# Fitting an antibody to the Clp R domain of rice ClpC3

This site on the Clp R domain of the rice chaperone ClpC3 posed a mixed chemical problem. A binder had to cover hydrophobic side chains on and around a helix while accommodating a neighbouring loop, where proline and methionine sit beside charges of both signs.

Target sequence: FDMFTDKAIKAIMMAQEEARRLGHHAAGSEQLLLGVIGEGTGIGAKVLRGAGLSLKAARAEVEKMAGRGPGMVPMEIKFTPAAKNVLQASQEEAHQLGHNYVGSEHLLLGLLREHGAALVVLKNFQADPSNIRSEVIRMISD

Starting antibody Fv: VH: QVQLVQSGAEVKKPGASVKVSCKASGYTFTFFVIHWVRQAPGQGLEWMGYIDPRRGTAKYNEKFRGKATMTSDTSASTAYMELSSLRSDDTAVYYCARRALIGTGFAYWGQGTTVTVSS VL: DIVMTQSPSTLSASVGDRVTITCKASQDIKSQLAWYQQKPGKAPKLLISDASTLASGVPSRFSGSGSGTEFTLTISSLQPDDFATYFCQQTYNLPLTFGQGTKLEIK

Structure prediction before any mutation:
């Protein structure tokens, strides 16, 4: 938990707010994707914007795919098992790169590793996961 | 490291008011609400409400509406709770707290501020 | 308001004992439950989040279980440091509410 940068924390919190906005009781990998885009300033957001994802368009696609939730949303929104797996994969990606922090770029790399709704959204925007991964690595090295 | 540091103990007479502060550090203050929790002597914990420092708005437990006023100063990373028209049954320890980033519950607590109201 | 009821209110036990504290919610709160430990003069300390997830730095002898309306905190082998008061809290709906507490005392 203490490894996440402020930009990663903001993305994680925005994922929870995206789930709340749609009335869902938990935040999934698709909400984490929206959180990375919505954070707006980190490497993760920049790569996704460069791949053609705007927050507005991604929100519309997530709502179309996942629908609205039952409402009466809990005060504290937890993460689905898929989203928790993404968070763990993000830490693994950071460690594999020799980083002692987890940034929005690592959240994005973690999203690419999990079979889940986030990959379906990326596919629907014709955003190739291998191209996204390459762009993240390029920007970290830049 | 996340820390919440509260103002010191207060002794007040009935009818007075008191303002308790909670200074946050180790994170971006506007990212999380600050909750306030009361504990009367020998009693359990009561949630009083929270202040949202990003929006500058508060949400209150109805039990404490009109008794407590919750505010924040984002430039000082500090939350405040003011108790008005103090009575002896307002004697308690008052805590500020912040939620965990992942998972439920309050992962970070201030050390508590004892408010004693004596006639 | 969601009422959280703990049992027992007081529990006497010896070092090495296995103890169980229960918490009942007046309505379905899914897994939106936290457990806290509090020692005299100290702030509460988060032990368990999401009904069953151990908080950072909490010893593995603590465990939580349950969902819906019934929840359990278990300490598998009591240590001297574990004598304290324990609270459950629901985080499902406002107002947030705590159980009345369970005081764990040395026998």
């Amino acid at each position: 938990f203490d490894m996440f940068t402020d930009k990663a924390i903001k993305a994680i919190m925005m994922a929870q707010e995206e789930a709340r906005r749609l009335g869902h009781h938990a935040a999934g990998s698709e909400q984490l994707l929206l959180g990375v885009i919505g954070e707006g300033t980190g490497i993760g957001a920049k790569v996704l914007r460069g791949a053609g994802l705007s927050l507005k368009a991604a929100r519309a696609e997530v709502e179309k795919m996942a629908g609205r939730g039952p409402g009466m949303v809990p005060m504290e929104i937890k993460f689905t098992p898929a989203a928790k797996n993404v968070l763990q994969a993000s830490q693994e990606e950071a460690h594999q790169l020799g980083h002692n922090y987890v940034g929005s770029e690592h959240l994005l790399l973690g999203l690419l590793r999990e079979h889940g709704a986030a990959l379906v959204v990326l596919k629907n925007f014709q955003a190739d996961p291998s191209n996204i991964r390459s762009e993240v690595i390029r920007m970290i090295s830049d | 490291q996340v820390q919440l540091v509260q103002s010191g103990a207060e002794v007040k007479k009935p009818g007075a008011s008191v303002k308790v502060s909670c200074k946050a550090s180790g994170y971006t203050f506007t990212f999380f609400v600050i909750h306030w929790v009361r504990q009367a002597p020998g009693q359990g914990l009561e949630w009083m409400g929270y202040i949202d420092p990003r929006r500058g708005t508060a949400k209150y437990n109805e039990k404490f509406r009109g008794k407590a006023t919750m505010t924040s100063d984002t430039s000082a990373s500090t939350a405040y709770m003011e108790l008005s028209s103090l009575r002896s049954d307002d004697t308690a320890v008052y805590y500020c707290a912040r939620r965990a980033l992942i998972g439920t519950g309050f992962a970070y607590w201030g050390q508590g501020t004892t408010v004693t109201v004596s006639s | 308001d969601i009422v959280m009821t703990q049992s027992p209110s007081t529990l006497s036990a010896s070092v090495g004992d296995r103890v169980t504290i229960t918490c009942k919610a007046s309505q379905d709160i899914k897994s939106q439950l936290a457990w806290y430990q509090q020692k005299p003069g100290k702030a509460p300390k988060l032990l368990i989040s999401d009904a069953s997830t151990l908080a950072s730095g909490v010893p593995s002898r603590f465990s939580g279980s349950g969902s819906g309306t019934e929840f359990t905190l278990t300490i598998s082998s009591l240590q001297p440091d574990d004598f304290a008061t324990y609270f459950c809290q629901q985080t499902y709906n406002l107002p947030l509410t705590f159980g009345q507490g369970t005081k764990l005392e040395i026998k």

All structures and binding changes described here were predicted by computation, and none was observed experimentally. Numbering is sequential along each chain. Binder residues are marked VH or VL, and unmarked residues belong to the target.

Initially, VH Phe31, VH Phe32 and VH Leu101 covered the target helix around Ile9, while CDR-H3, CDR-L1 and CDR-L3 met the loop from Pro74 to Glu76. Each candidate was made from, and compared with, the best design so far, called the parent sequence.

## 1. VH 105, VL 91 and VL 94

Arginine in place of VH Gly105, asparagine in place of VL Thr91 and methionine in place of VL Leu94 were together predicted to be harmful. The glycine backbone had hydrogen-bonded to Glu76, the threonine had rested against that glutamate, and the leucine had touched Met75. No reliable binding arrangement emerged. Crowding of the target loop is plausible, but no single swap can be blamed.

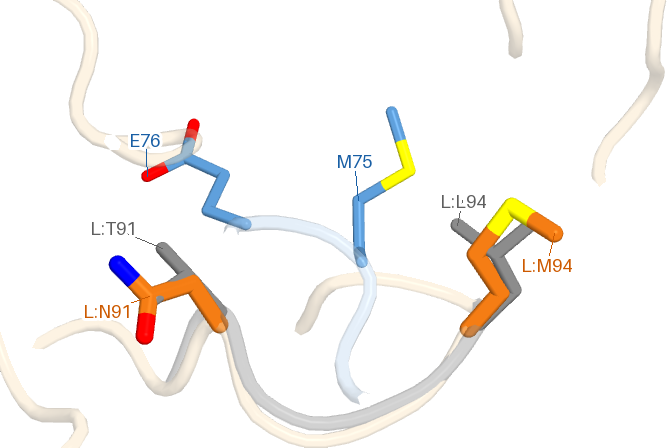
VL Thr91 to asparagine and VL Leu94 to methionine are overlaid on the parent pose near Met75 and Glu76, with old side chains gray, new ones orange and target residues blue. Dashes in these pictures mark polar contacts in a single prediction; some don't hold up in repeat predictions, and the text doesn't count them.

## 2. VH 31, VH 33 and VL 91

This candidate carried aspartate in place of both VH Phe31 and VH Val33, plus serine in place of VL Thr91, and was inferior by the score. The CDR-H1 phenylalanine had covered Ile9, Lys10 and Met13, the valine had no steady partner, and the threonine had touched Glu76. The new complex was uncertain, although putting charge against a largely hydrophobic patch was a likely liability.

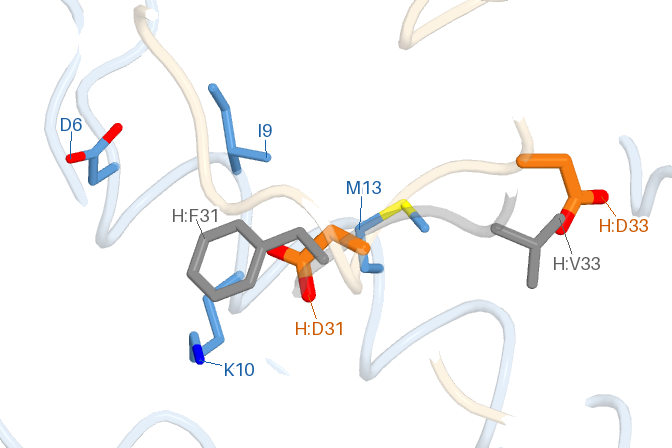
Aspartates replace VH Phe31 and VH Val33 near target Asp6, Ile9, Lys10 and Met13.

## 3. VL 32

Tyrosine in place of VL Gln32 was predicted to strengthen binding and entered the parent sequence. In CDR-L1, the glutamine had touched Pro74 and hydrogen-bonded to the Glu76 backbone. Tyrosine kept Pro74, lay against Lys78 and bonded to the His25 backbone instead. Its ring probably offered a broader surface while extending a hydroxyl to a new partner. Elsewhere, VH Ile102 gained contact with Phe4.

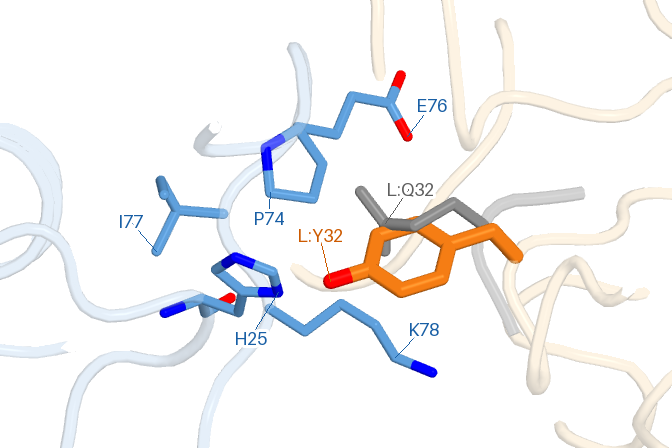
Tyrosine replaces VL Gln32 among target His25, Pro74, Glu76 and Lys78.

## 4. VH 104 and VL 96

Isoleucine in place of VH Thr104, with tryptophan in place of VL Leu96, was predicted to be advantageous, and both were carried forward. The CDR-H3 swap traded a hydrogen bond to Glu76 for packing against Glu76 and Lys78. In CDR-L3, tryptophan reached Glu76 as well as Met75. The VL Ser31 backbone gained a hydrogen bond to Lys78, while VL Leu94 lost Met75. Fuller coverage of the loop may explain the gain, though neither swap was isolated.

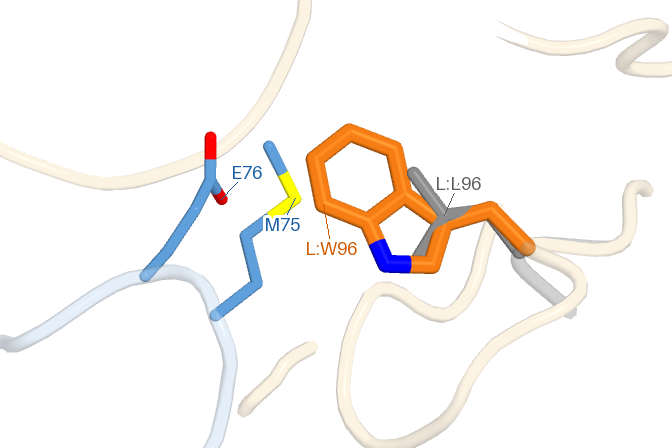
Tryptophan replaces VL Leu96 beside target Met75 and Glu76.

## 5. VL 32

Valine in place of VL Tyr32 was predicted to weaken binding sharply. The tyrosine had linked His25, Pro74 and Lys78, and the variant could not be placed with confidence. In this background, valine was perhaps too short to stand in for it.

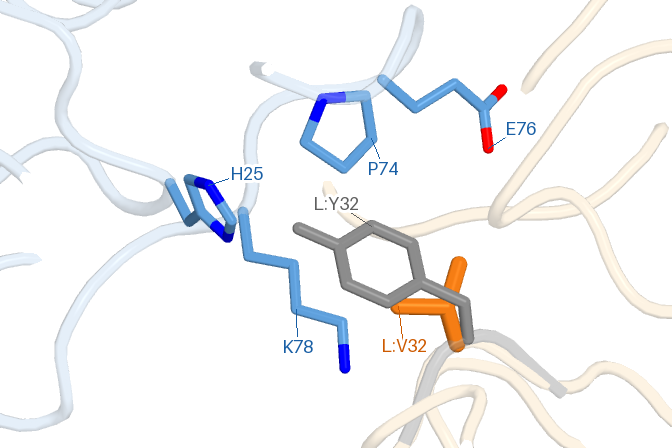
Valine in place of VL Tyr32 is overlaid on the parent pose near target His25, Pro74 and Lys78.

## 6. VL 32

With glutamate in place of VL Tyr32, the candidate was far inferior by the score. Nearby Lys78 might have seemed a natural partner, but no dependable pose supported that pairing. A carboxylate would presumably reproduce little of the ring's packing against Pro74.

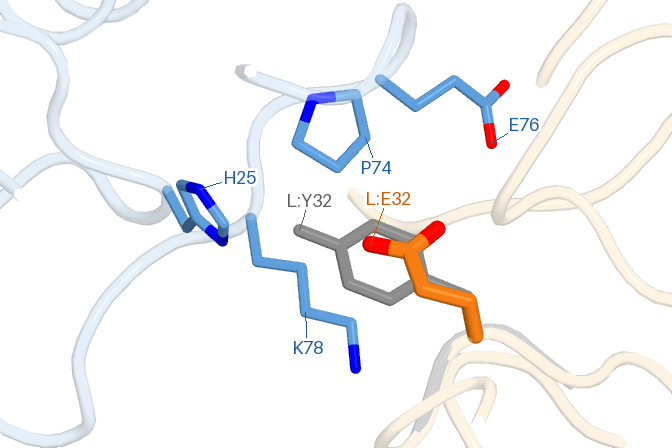
Glutamate in place of VL Tyr32 is overlaid on the parent pose near target Pro74, Glu76 and Lys78.

## 7. VH 99

Glutamine in place of VH Arg99 was predicted to be severely damaging. This CDR-H3 arginine had lain against Glu76, so removing a positive charge near that acid may have mattered. The variant's geometry was too uncertain to confirm this.

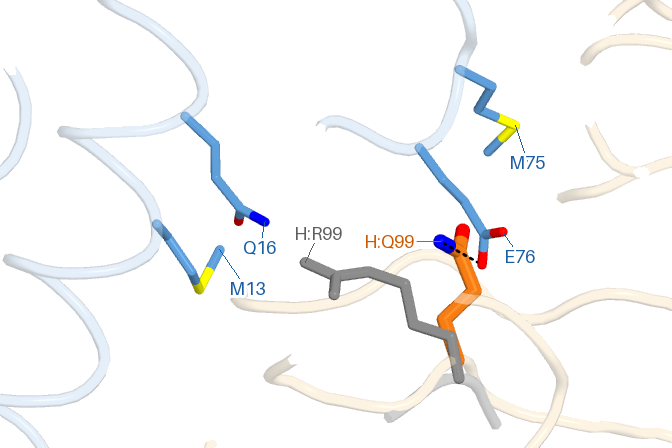
Glutamine replaces VH Arg99 near target Met13, Gln16, Met75 and Glu76.

## 8. VL 32

Putting isoleucine in place of VL Tyr32 was predicted to be very harmful. No trustworthy complex resulted. Isoleucine has neither a flat ring for Pro74 and Lys78 nor a hydroxyl for His25, suggesting that hydrophobicity alone was insufficient in this parent sequence.

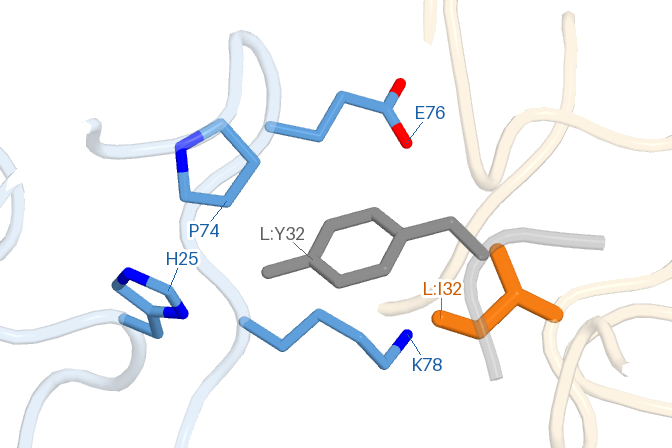
Isoleucine replaces VL Tyr32 near target His25, Pro74 and Lys78.

## 9. VH 102 and VL 96

Serine in place of VH Ile102 and leucine in place of VL Trp96 were jointly predicted to weaken binding greatly. The isoleucine had nestled among Phe1, Phe4, Phe79 and Leu87, while the tryptophan had covered Met75 and Glu76. Small, polar serine seems ill suited to that hydrophobic cluster, but two swaps and an unresolved pose left the cause open.

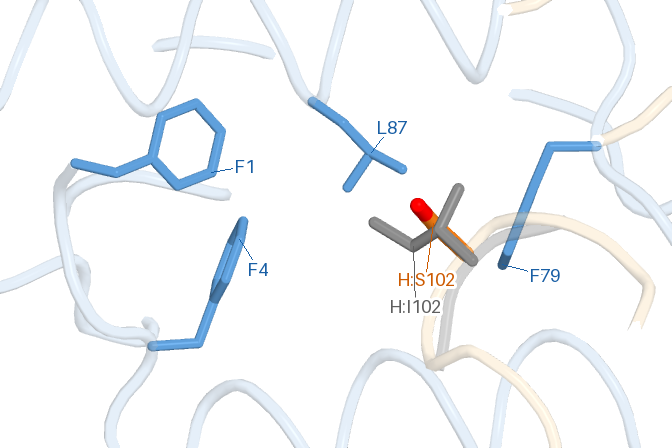
Serine replaces VH Ile102 among target Phe1, Phe4, Phe79 and Leu87.

## 10. VH 58, VL 32 and VL 92

Proline in place of VH Ala58, valine in place of VL Tyr32 and phenylalanine in place of VL Tyr92 made a candidate far inferior by the score. The CDR-H2 alanine had made no consistent target contact, whereas both tyrosines had touched Pro74. Without a credible pose, loss of the His25 hydrogen bond and backbone strain from proline both remained possible explanations.

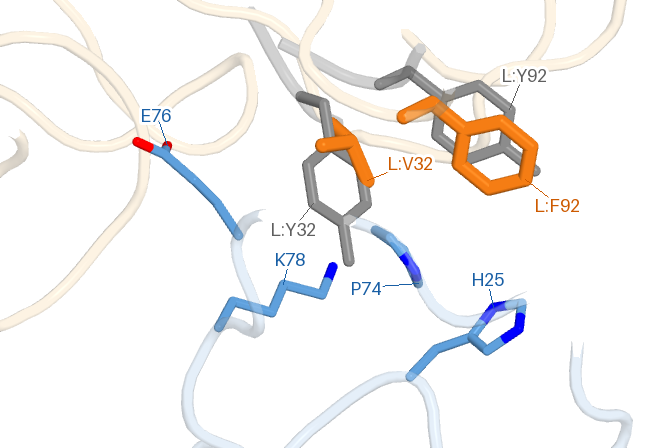
Valine replaces VL Tyr32 and phenylalanine replaces VL Tyr92 near target His25, Pro74 and Lys78.

## 11. VL 50

Tyrosine in place of VL Asp50 was predicted to be highly damaging. The CDR-L2 aspartate had formed a salt bridge with Lys78. Tyrosine still touched and hydrogen-bonded to that lysine, but apparently could not make up for the missing charge. VL Ser31 and VL Tyr32 also lost their hold on Lys78, and VH Phe31 lost Asp6.

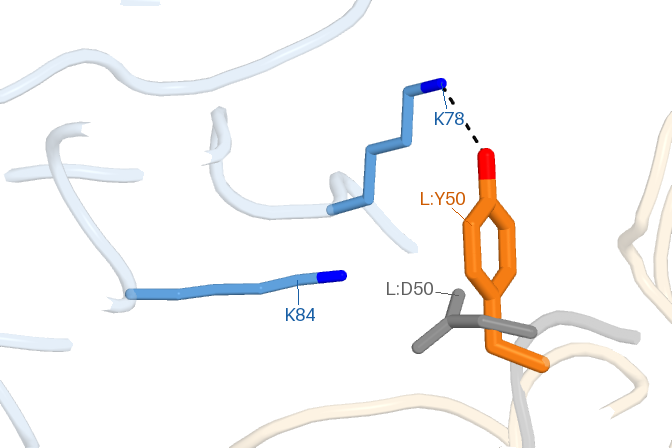
Tyrosine replaces VL Asp50 beside target Lys78 and Lys84.

## 12. VL 96

Asparagine in place of VL Trp96 was predicted to weaken binding substantially. Where tryptophan had covered Met75 and Glu76, asparagine found no lasting partner, and the bond from VL Ser31 to Lys78 disappeared. Losing nonpolar bulk beside the target loop was a plausible cost.

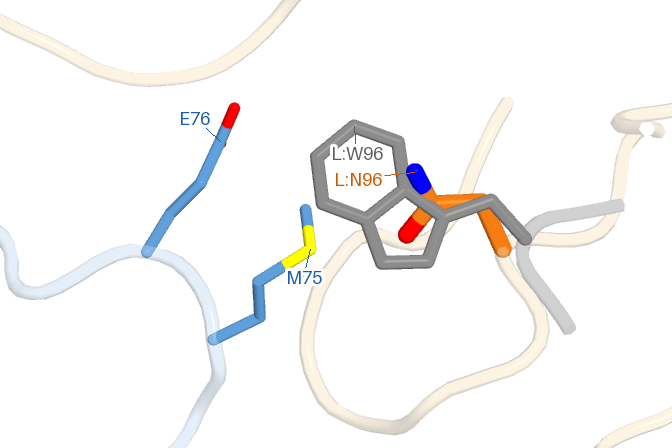
Asparagine replaces VL Trp96 near target Met75 and Glu76.

## 13. VL 32, VL 92 and VL 96

Valine in place of VL Tyr32, phenylalanine in place of VL Tyr92 and leucine in place of VL Trp96 were together predicted to be helpful, giving a new parent sequence. Valine retained only Pro74, and leucine made no steady target contact. Phenylalanine kept Pro74 and added a backbone-to-backbone hydrogen bond with Met75, while VL Thr91 formed another with Glu76. VL Lys30 reached His25 and VL Leu94 regained Met75. In exchange, VH Phe31 lost Met13, VH Tyr50 lost Met75 and VH Ile102 lost Phe1.

The smaller side chains may have let the target loop settle against the CDR-L3 backbone. Valine had fared badly in candidates 5 and 10, both of which retained VL Trp96, so its effect appeared to depend on its neighbours.

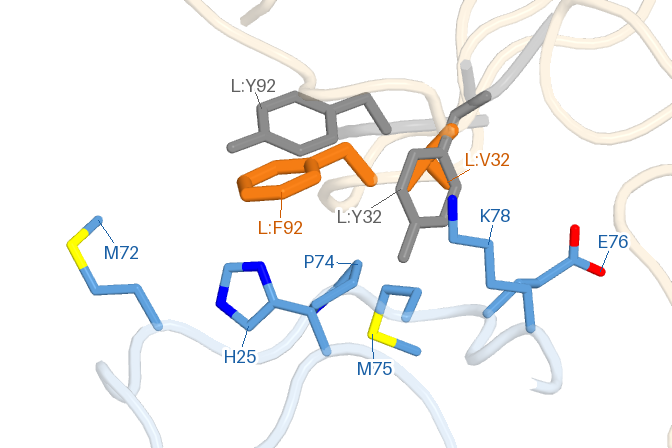
Valine replaces VL Tyr32 and phenylalanine replaces VL Tyr92 beside target His25, Pro74, Met75 and Glu76.

## 14. VL 32 and VL 92

Restoring glutamine in place of VL Val32 and tyrosine in place of VL Phe92 was predicted to be strongly harmful. Both positions kept their contacts, and glutamine added a hydrogen bond to the Glu76 backbone. VH Tyr50 regained Met75, while VL Lys30 lost His25. These contacts did not explain so large a decline.

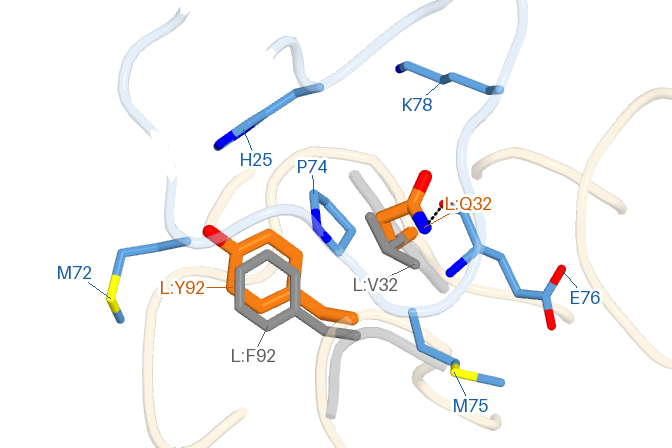
Glutamine replaces VL Val32 and tyrosine replaces VL Phe92 near target His25, Pro74, Met75 and Glu76.

## 15. VL 32 and VL 92

The candidate with phenylalanine in place of VL Val32 and isoleucine in place of VL Phe92 was greatly inferior by the score. Both residues still touched Pro74, and the new ring reached Lys78. VH Tyr50 recovered Met75, and VL Lys30 switched from packing to hydrogen bonding with His25. However, both CDR-L3 backbone bonds, to Met75 and Glu76, vanished, which may have outweighed the gains.

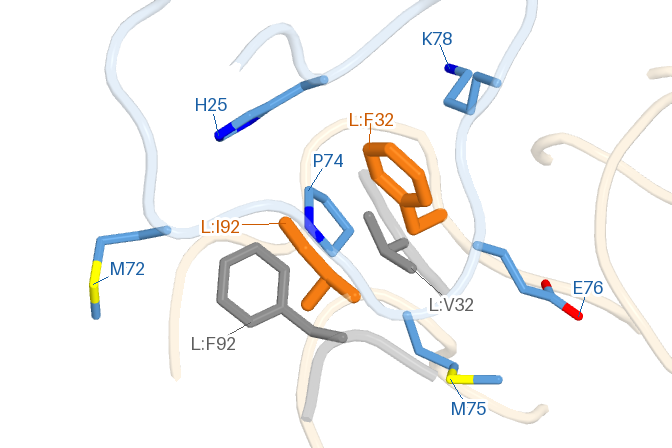
Phenylalanine replaces VL Val32 and isoleucine replaces VL Phe92 near target Pro74, Met75, Glu76 and Lys78.

## 16. VL 50

Threonine in place of VL Asp50 was predicted to be very damaging. In this parent sequence, the aspartate's salt bridge was with Lys84. The variant had no convincing pose, but as with tyrosine, the lost negative charge was the likeliest cause.

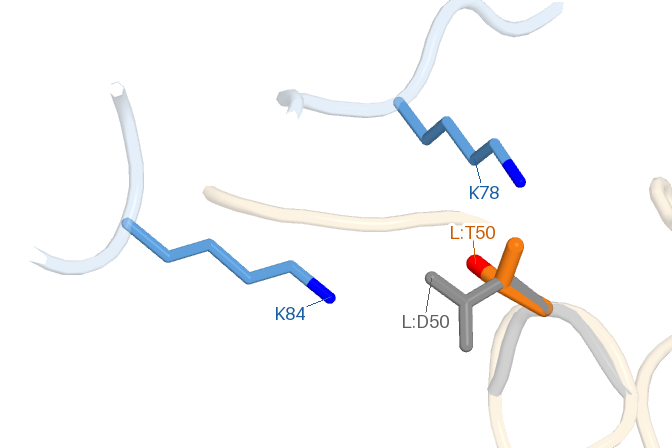
Threonine in place of VL Asp50 is overlaid on the parent pose near target Lys78 and Lys84.

## What the predictions favored

Candidate 13 was the best overall, far superior to the start by the score and with a confidently modelled interface. Its net changes were VH Ile104, VL Val32 and VL Phe92.

Final sequence: VH: QVQLVQSGAEVKKPGASVKVSCKASGYTFTFFVIHWVRQAPGQGLEWMGYIDPRRGTAKYNEKFRGKATMTSDTSASTAYMELSSLRSDDTAVYYCARRALIGIGFAYWGQGTTVTVSS VL: DIVMTQSPSTLSASVGDRVTITCKASQDIKSVLAWYQQKPGKAPKLLISDASTLASGVPSRFSGSGSGTEFTLTISSLQPDDFATYFCQQTFNLPLTFGQGTKLEIK

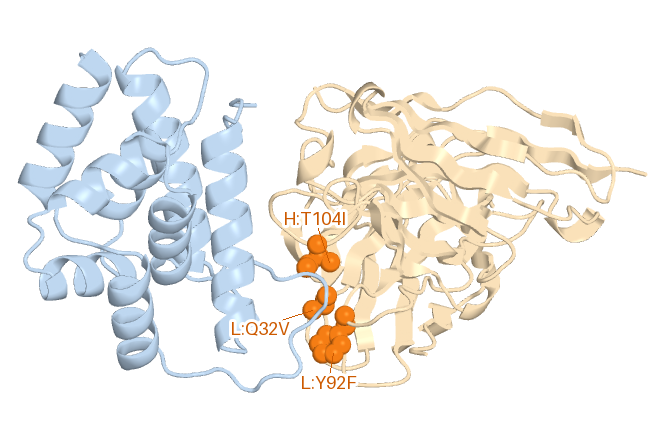
The final complex shows the target in pale blue, the binder in pale orange and side chains changed from the start as orange spheres.

On the hydrophobic side, the predictions favored aromatic VH Phe31 and VH Phe32 over Ile9, with aliphatic VH Leu101 and VH Ile102 reaching Phe4, Ile12, Phe79 and Leu87. Along the loop, they favored VH Ile104 against Glu76, compact VL Val32 and aromatic VL Phe92 against Pro74, and VL Leu94 against Met75. Backbone hydrogen bonds from VH Gly105, VL Thr91 and VL Phe92 completed that grip.

Single swaps supported keeping two charges: VH Arg99 near Gln16 and Glu76, and VL Asp50 near Lys78 and Lys84. The predictions argued against neutralizing either, putting small polar residues into the hydrophobic contacts, or choosing VL positions 32, 92 and 96 independently of one another.